# Antibody recognition of a DUF6916 family protein

The target was a DUF6916 family protein from Tistrella mobilis, possibly a single domain of it.

Target sequence: MQPDTRTFAIPSASDFESALGTTFVVPGETPDAPIEILTLRRVERRKPSPPAFAEHFSLILRGSRTDVSIDPQMVLLEHETLGVLHLFMSPFGLTPEGLVRYQIVFA

Starting antibody Fv, numbered sequentially along each chain: VH: QVQLQESGPGLVKPSQTLSLTCSFSGFSSSSSYYGLGWIRQPSGKGLEWLAHIRWSGTTYYNPSLKSRLTISKDTSKNQVSLKITSVTAADTAVYFCARGAGIFFYFADWGQGTLVTVSS VL: DIQMTQSTSSLSASVGDRVTITCRASQDIGLAVSWYQQKPGKAVKLLIYYLDRLRSGVPSRFSGSGSGTDYTLTISSLQQEDFATYFCLQHLRPRPTFGQGTKLEIK

Structure prediction before any mutation:
């Protein structure tokens, strides 16, 4: 698989922690409606294991729809302060209200 | 069906204020991330972005126009307006309104444009 | 400001040709590029957004690619209706900026 050279500098765990409670828009095929509007609920930090010294953390995001679950895939995310991100995201459960929980893992 | 229609004065004298209105239909004005922008094109030249307003009310302006621009919306009338003060011949152009998408704007749908000539 | 440069102002081609139109950004803009078609007397039409996403209703012969600072619009088999002026746009940061345009003319 070729490296994805379209990726910008990825925000740090601290950058995402500053965005807790804010929304990330997943754009749809038309400008009329996004596929989802996600809320950043948690940033889970882990200590890196040698030989990798990059930050290890995960984002936990909550969907806003009960009728949509986004399959594991690369998604575009639009955020007012973090800009445009293109990250692998997967569903991993539901809230008690039936909203999908999503995870993005940074190794 | 998305529709955008620009309306303007056609001819404006130098030093006056140019007022443009975009009337729109066929899409929602409730999403806080989306909105309308204005782009102009002088005859035989490229496209220049002027301003954008999100439905949240947040405004963005081309800094090269030195605060001569004011963009506003009236969502009850499905209209967005642009004013340009102290116009000169350099402001002669076709003016487009366009439906903006994305966080810092690509333009999904465009009006046909309205020609504004600045002349004595 | 991020500048977009289309160094070729005019390009001649025949129906059936594979045509490439290029755009260079003054810095890495990742996925935040879109492509537009302008014909005299017609509304400007969005073809491609977020690098390679084809707008609904746009023929599949149009495609976008690129990375870093170099971006390309490709028409795989040119049709009579494709003779027009093509613009790129960066939409990574305010102010969004257009390339100068490339006019595609019949040979």
């Amino acid at each position: 698989m070729q490296p994805d050279t379209r990726t910008f500098a990825i925000p740090s765990a601290s950058d995402f922690e500053s965005a807790l409670g804010t929304t990330f828009v997943v754009p749809g095929e038309t400008p009329d409606a996004p596929i989802e509007i996600l809320t950043l609920r948690r940033v889970e930090r882990r200590k890196p294991s040698p030989p990798a010294f990059a930050e290890h953390f995960s984002l936990i995001l909550r969907g806003s729809r009960t009728d949509v679950s986004i399959d594991p895939q690369m998604v575009l995310l639009e955020h007012e302060t973090l800009g445009v991100l293109h990250l692998f995201m997967s569903p991993f459960g539901l809230t008690p209200e039936g909203l999908v929980r999503y995870q993005i893992v940074f190794a | 069906q998305v529709q955008l229609q620009e309306s303007g004065p056609g001819l404006v004298k130098p030093s006056q204020t140019l007022s443009l209105t975009c009337s729109f239909s066929g899409f929602s004005s409730s999403s806080s991330y989306y909105g309308l922008g204005w782009i102009r094109q002088p005859s035989g030249k490229g496209l220049e972005w002027l301003a954008h307003i999100r439905w949240s009310g947040t405004t963005y302006y081309n800094p090269s126009l030195k605060s001569r621009l004011t963009i506003s919306k009236d969502t009850s009338k499905n209209q967005v307006s642009l004013k340009i003060t102290s116009v000169t011949a350099a402001d002669t152009a076709v003016y487009f309104c366009a439906r903006g998408a994305g966080i810092f704007f690509y333009f999904a749908d465009w009006g046909q444009g309205t020609l504004v000539t600045v002349s004595s | 400001d991020i500048q977009m440069t289309q160094s070729t102002s005019s390009l001649s081609a025949s129906v059936g040709d594979r045509v490439t139109i290029t755009c260079r950004a003054s810095q890495d803009i990742g996925l935040a590029v879109s492509w537009y078609q302008q014909k005299p007397g017609k509304a400007v039409k969005l073809l491609i957004y977020y690098l390679d996403r084809l707008r609904s209703g746009v023929p599949s012969r149009f495609s976008g690619s690129g990375s870093g600072t170099d971006y390309t619009l490709t028409i795989s088999s040119l049709q009579q209706e494709d003779f027009a002026t093509y613009f790129c746009l960066q939409h990574l940061r305010p102010r969004p900026t257009f390339g100068q345009g490339t006019k595609l003319e019949i040979k």

All structures described here, and every gain, loss or tie in binding, were computed rather than measured.

## The heavy-chain loops and target Glu78

The first variant combined heavy Y34I, heavy I103F and light L92I. Heavy Tyr34 had only grazed the target, heavy Ile103 had rested on target Glu78, His79 and Glu80, and light Leu92 on target Phe8. The swaps rendered the binder more potent in the prediction, and this variant became the template.

Heavy Phe103 reached target Val25 and hydrogen-bonded through its backbone to Glu78, while light Ile92 added a backbone hydrogen bond with target Val84. Heavy Ile34 made no lasting contact, and heavy Tyr33 lost a hydrogen bond to target Thr23. The new backbone bonds may have helped, but no swap could be credited alone.

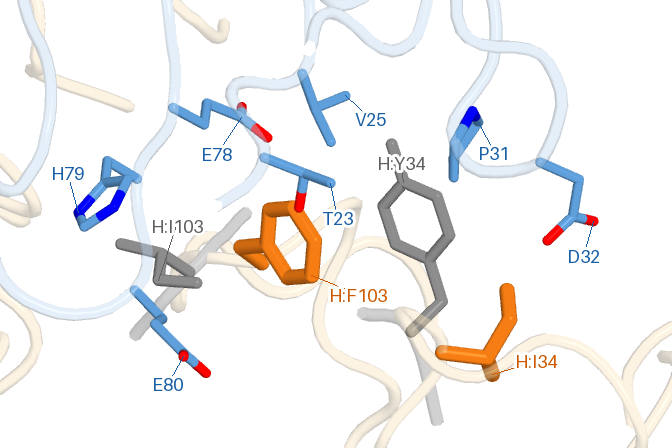
Heavy I103F and Y34I near target Val25, Pro31 and Glu78, with old side chains gray, new ones orange and target residues blue. Throughout, dashed lines are the polar contacts of just the one model drawn; only those that persist from model to model count as bonds in the text.

Next came heavy F103S, light D28T and light R53F. Heavy Phe103 had covered target Val25 and Glu78, whereas both light residues had been peripheral. The modelled hold on the target loosened. Heavy Ser103 gained a hydrogen bond to target Glu78, light Thr28 met target Phe8, and light Phe53 found no steady partner. Possibly a small polar group could not replace the ring's broad surface.

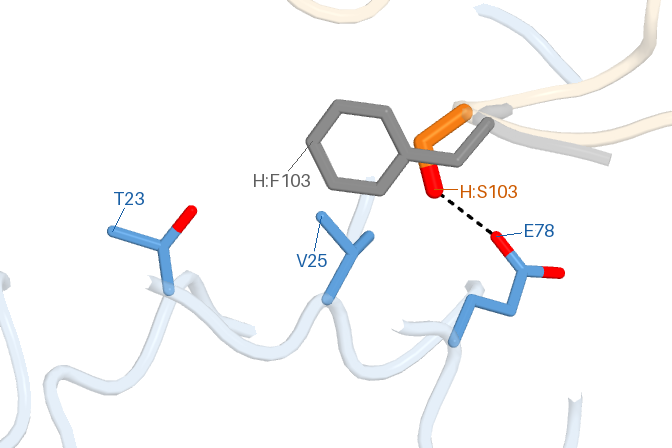
Heavy F103S beside target Thr23, Val25 and Glu78.

Heavy F104A removed a ring that had lain against target His79, Gly83 and Val84. It left the predicted hold tighter and was carried forward. The alanine settled against target Glu78, suggesting that a small residue let the loop sit more comfortably, despite the contacts surrendered.

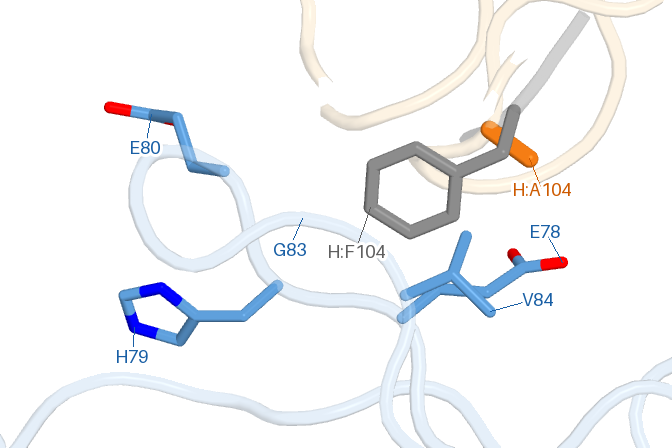
Heavy F104A with target Glu78, His79, Gly83 and Val84.

## The flanks of the site

Heavy Y33R was tried with light D28N and P94Y. Heavy Tyr33 had leaned on target Val25 and Ile37; light Asp28 had brushed target Thr7 and Phe8, and light Pro94 target Glu80 and Thr81. The combination seemed binding-neutral in the model, and the template stayed. The arginine kept both contacts, plausibly through its hydrocarbon stem, while neither new light residue engaged firmly.

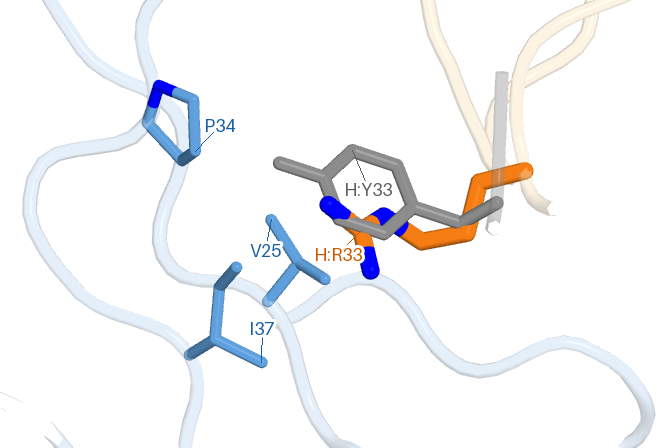
Heavy Y33R next to target Val25, Pro34 and Ile37.

Light P94L alone replaced the proline at the fringe of target Glu80 and Thr81. This binder was predicted to perform like the template and was set aside. Leucine made fuller contact with both residues, but covering this polar edge apparently earned little.

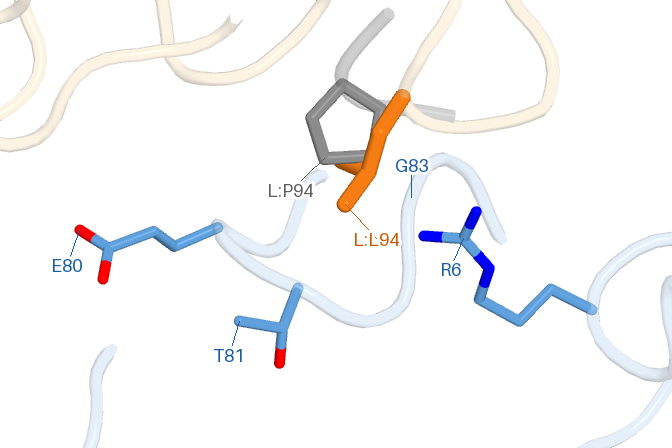
Light P94L near target Glu80, Thr81 and Gly83.

## The light chain around target Val84

Another variant joined light A32G, Y50F and R55S. Light Ala32 had touched target Val84, and light Arg55 target Pro31. Light Tyr50 had spanned target Pro27, Leu76, Glu78 and Val84, hydrogen-bonding to the glutamate. According to the structural model, the swaps sharply decreased binding.

Phenylalanine preserved the packing but lacked the hydroxyl for that bond, glycine lost target Val84, and serine scarcely reached Pro31. Each swap removed an interaction, so the cost may have been shared.

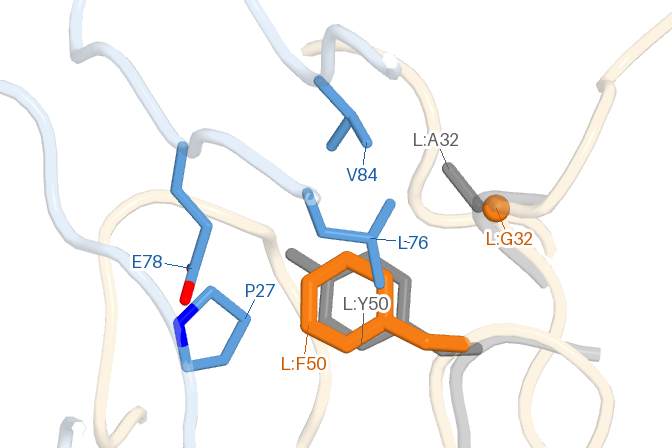
Light Y50F and A32G with target Pro27, Leu76, Glu78 and Val84.

Light H91A shortened a histidine that had only skimmed target Val84. It rendered the binder less potent by computation. Alanine made similarly faint contact, so the contacts did not explain the decline; the ring may have filled space or supported neighboring loops.

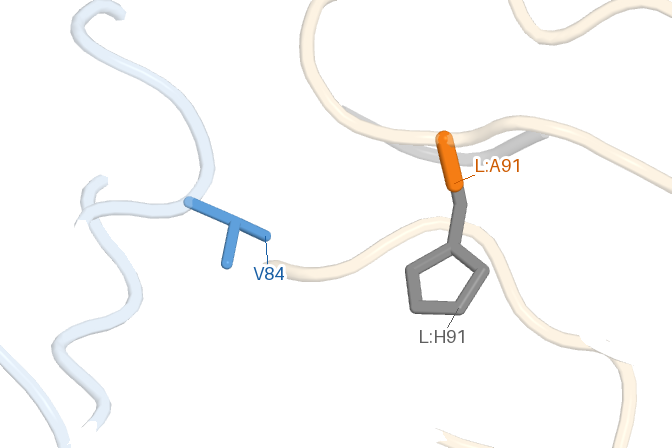
Light H91A beside target Val84.

Heavy A104I was then combined with light D28L and H91V. Heavy Ala104 had sat against target Glu78, while light Asp28 and His91 had lain just within reach of target Phe8 and Val84, respectively. The predicted hold loosened greatly.

The binder shifted, heavy Ile104 met target Gly83 and Val84, and neither new light residue kept a contact. Light Leu31 also left target Leu76, and light Ala32 left Val84. Renewed bulk at heavy 104 and the missing ring at light 91 were both plausible causes, consistent with the single swaps.

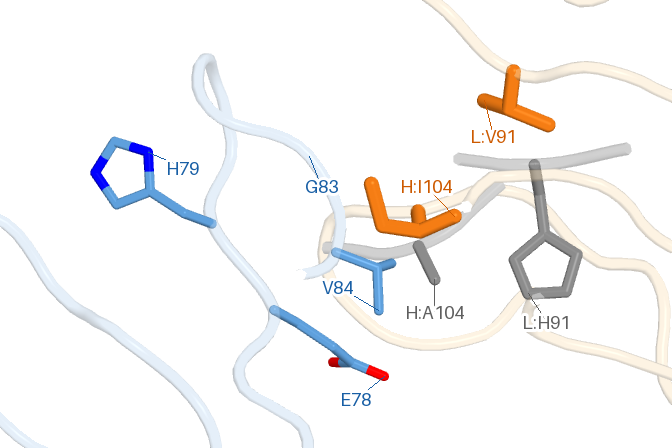
Heavy A104I and light H91V around target Glu78, His79, Gly83 and Val84.

## Aromatic side chains along the interface

Heavy F103Y added a hydroxyl to a ring that had covered target Val25, Glu78, His79 and Glu80. It left the computed hold as it was, and phenylalanine was retained. Tyrosine kept those contacts and hydrogen-bonded to target Thr23, a gain perhaps offset by the cost of taking both groups out of water.

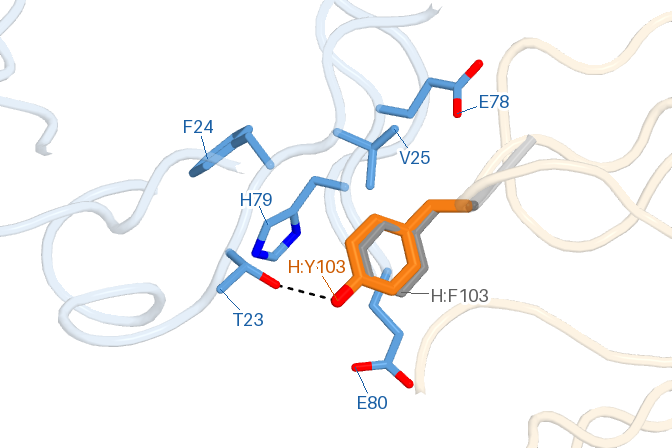
Heavy F103Y with target Thr23, Val25 and Glu78 to Glu80.

Light H91F revisited the histidine at the margin of target Val84. The swap seemed to help predicted binding and entered the template. Phenylalanine packed against the valine, as did neighboring light Ile92, and light Pro94 closed on target Thr81. A large nonpolar ring probably filled this space better than polar histidine or the smaller alanine and valine.

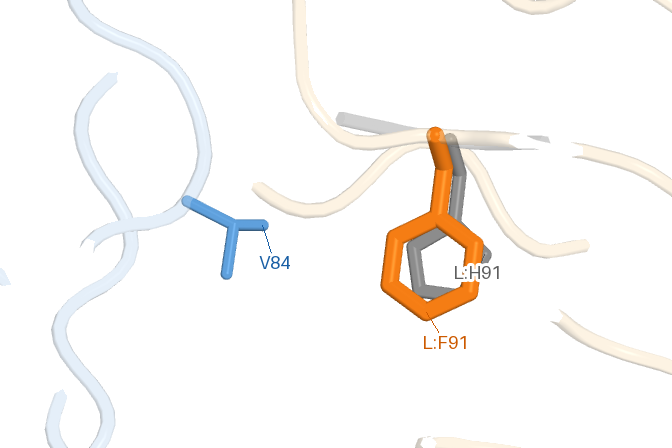
Light H91F beside target Val84.

Light Y49F altered a framework tyrosine that had hydrogen-bonded to the backbone of target Glu29 and rested on Pro31. The binder performed like the template in the model, so the tyrosine stayed. Phenylalanine lay against target Thr30 and Pro31, suggesting that the bond was dispensable or that added packing compensated.

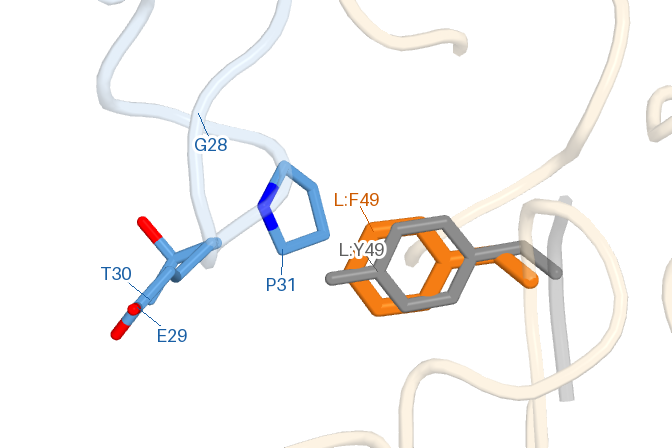
Light Y49F along target Gly28 to Pro31.

## The target's Pro31 loop and neighboring strands

Heavy G102D came with light R53K and P94S. Heavy Gly102 had lain close to target Pro31 and Glu78, light Arg53 had hydrogen-bonded to the backbone of target Gly28, and light Pro94 had touched target Thr81 and Gly83. Modelled binding decreased steeply.

The binder moved, none of the new residues held a firm contact, and heavy Phe103 lost its backbone bond to target Glu78. An aspartate near that glutamate could have brought both crowding and repulsion, although the light swaps also gave up contacts.

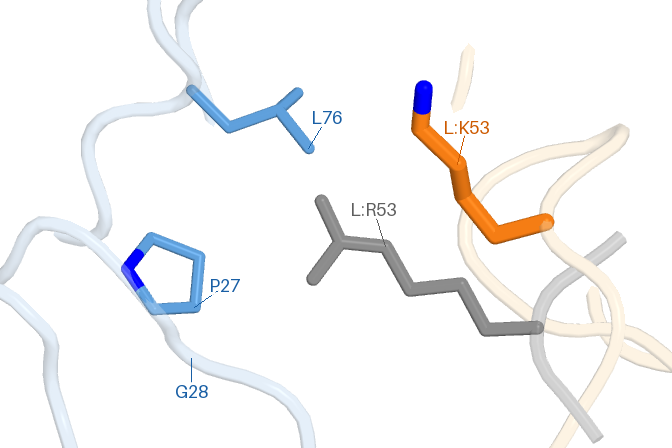
Light R53K near target Pro27, Gly28 and Leu76.

Heavy Y33R was next tested alone, replacing the tyrosine on target Val25 and Ile37. It rendered the binder neither more nor less potent in the prediction and was not adopted. Arginine kept only target Val25, and heavy Phe103 and Ala104 lost backbone bonds to target Glu78. Those bonds were apparently not essential.

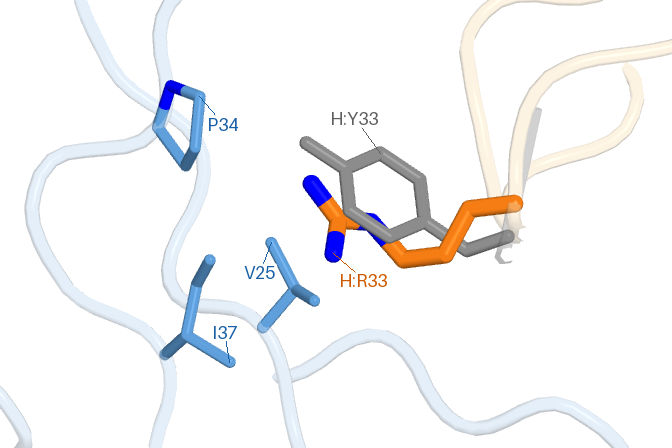
Heavy Y33R alone, with target Val25, Pro34 and Ile37.

Light L31I exchanged the leucine on target Leu76 and His86 for its isomer. The computed hold loosened. Isoleucine touched the same residues, so the contacts offered no explanation; branching nearer the backbone may have fitted less well.

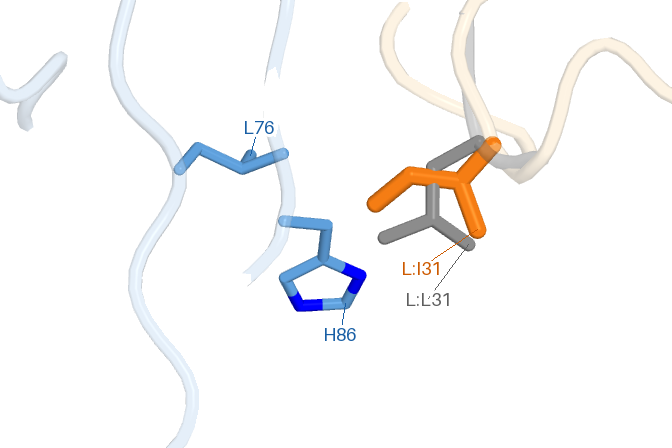
Light L31I against target Leu76 and His86.

Heavy Y33R returned alongside heavy A108V and light R55Y. Heavy Tyr33 had rested on target Val25 and Ile37, light Arg55 had packed against target Pro31, and heavy Ala108 had hardly reached that proline. The swaps left the predicted hold tighter, and all were kept.

Heavy Val108 and light Tyr55 both pressed on target Pro31. Heavy Arg33 retained the tyrosine's partners, though the two backbone bonds to target Glu78 again disappeared. Since heavy Y33R alone had been neutral, the gain probably came from better enclosure of the proline by one or both of the other swaps.

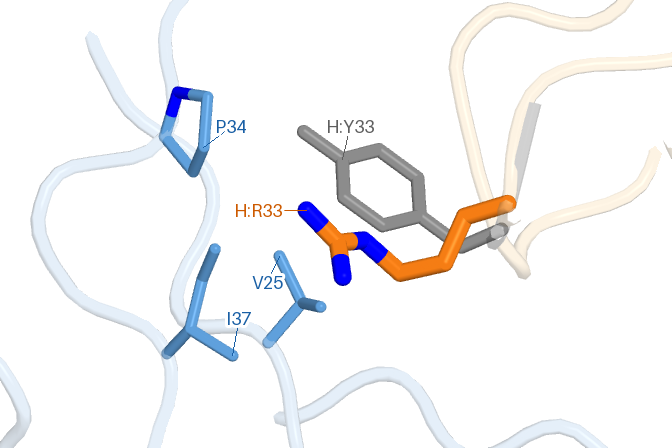
Heavy Y33R in the combined variant, beside target Val25, Pro34 and Ile37.

## The assembled interface

This variant was the best overall, with a confidently modelled interface and far better predicted binding than the start. It carried heavy Y33R, Y34I, I103F, F104A and A108V, and light R55Y, H91F and L92I.

Final sequence: VH: QVQLQESGPGLVKPSQTLSLTCSFSGFSSSSSRIGLGWIRQPSGKGLEWLAHIRWSGTTYYNPSLKSRLTISKDTSKNQVSLKITSVTAADTAVYFCARGAGFAFYFVDWGQGTLVTVSS VL: DIQMTQSTSSLSASVGDRVTITCRASQDIGLAVSWYQQKPGKAVKLLIYYLDRLYSGVPSRFSGSGSGTDYTLTISSLQQEDFATYFCLQFIRPRPTFGQGTKLEIK

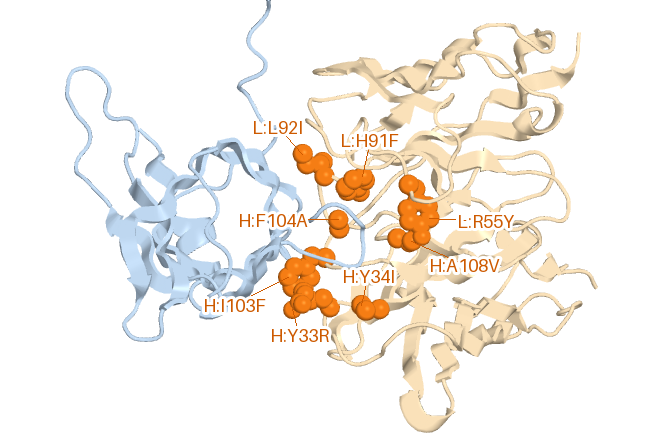
The final complex, with the target pale blue, the binder pale orange and side chains that differ from the start as orange spheres.

The predictions favored close nonpolar packing in three areas. Target Val84 and Leu76 were best served by phenylalanine at light 91 and leucine at light 31, alongside light Ala32, Tyr50 and Ile92. The surface from target Val25 to Glu78 and Glu80 suited an aromatic ring at heavy 103, with a small alanine at heavy 104. Target Pro31 was enclosed by heavy Ala101, Tyr106 and Val108 and light Tyr49 and Tyr55. The favored design also kept a salt bridge from heavy Arg99 to target Asp32, and hydrogen bonds from light Tyr50 to target Glu78 and light Arg53 to target Gly28, none of them tested in isolation.

Heavy 33 tolerated tyrosine or arginine, and light 49 either aromatic tried. The predictions argued against phenylalanine at heavy 104, alanine at light 91 and isoleucine at light 31. Less certainly, because other swaps accompanied them, they disfavored aspartate at heavy 102, serine at heavy 103, isoleucine at heavy 104, and trimming light 32, 50 and 55 together.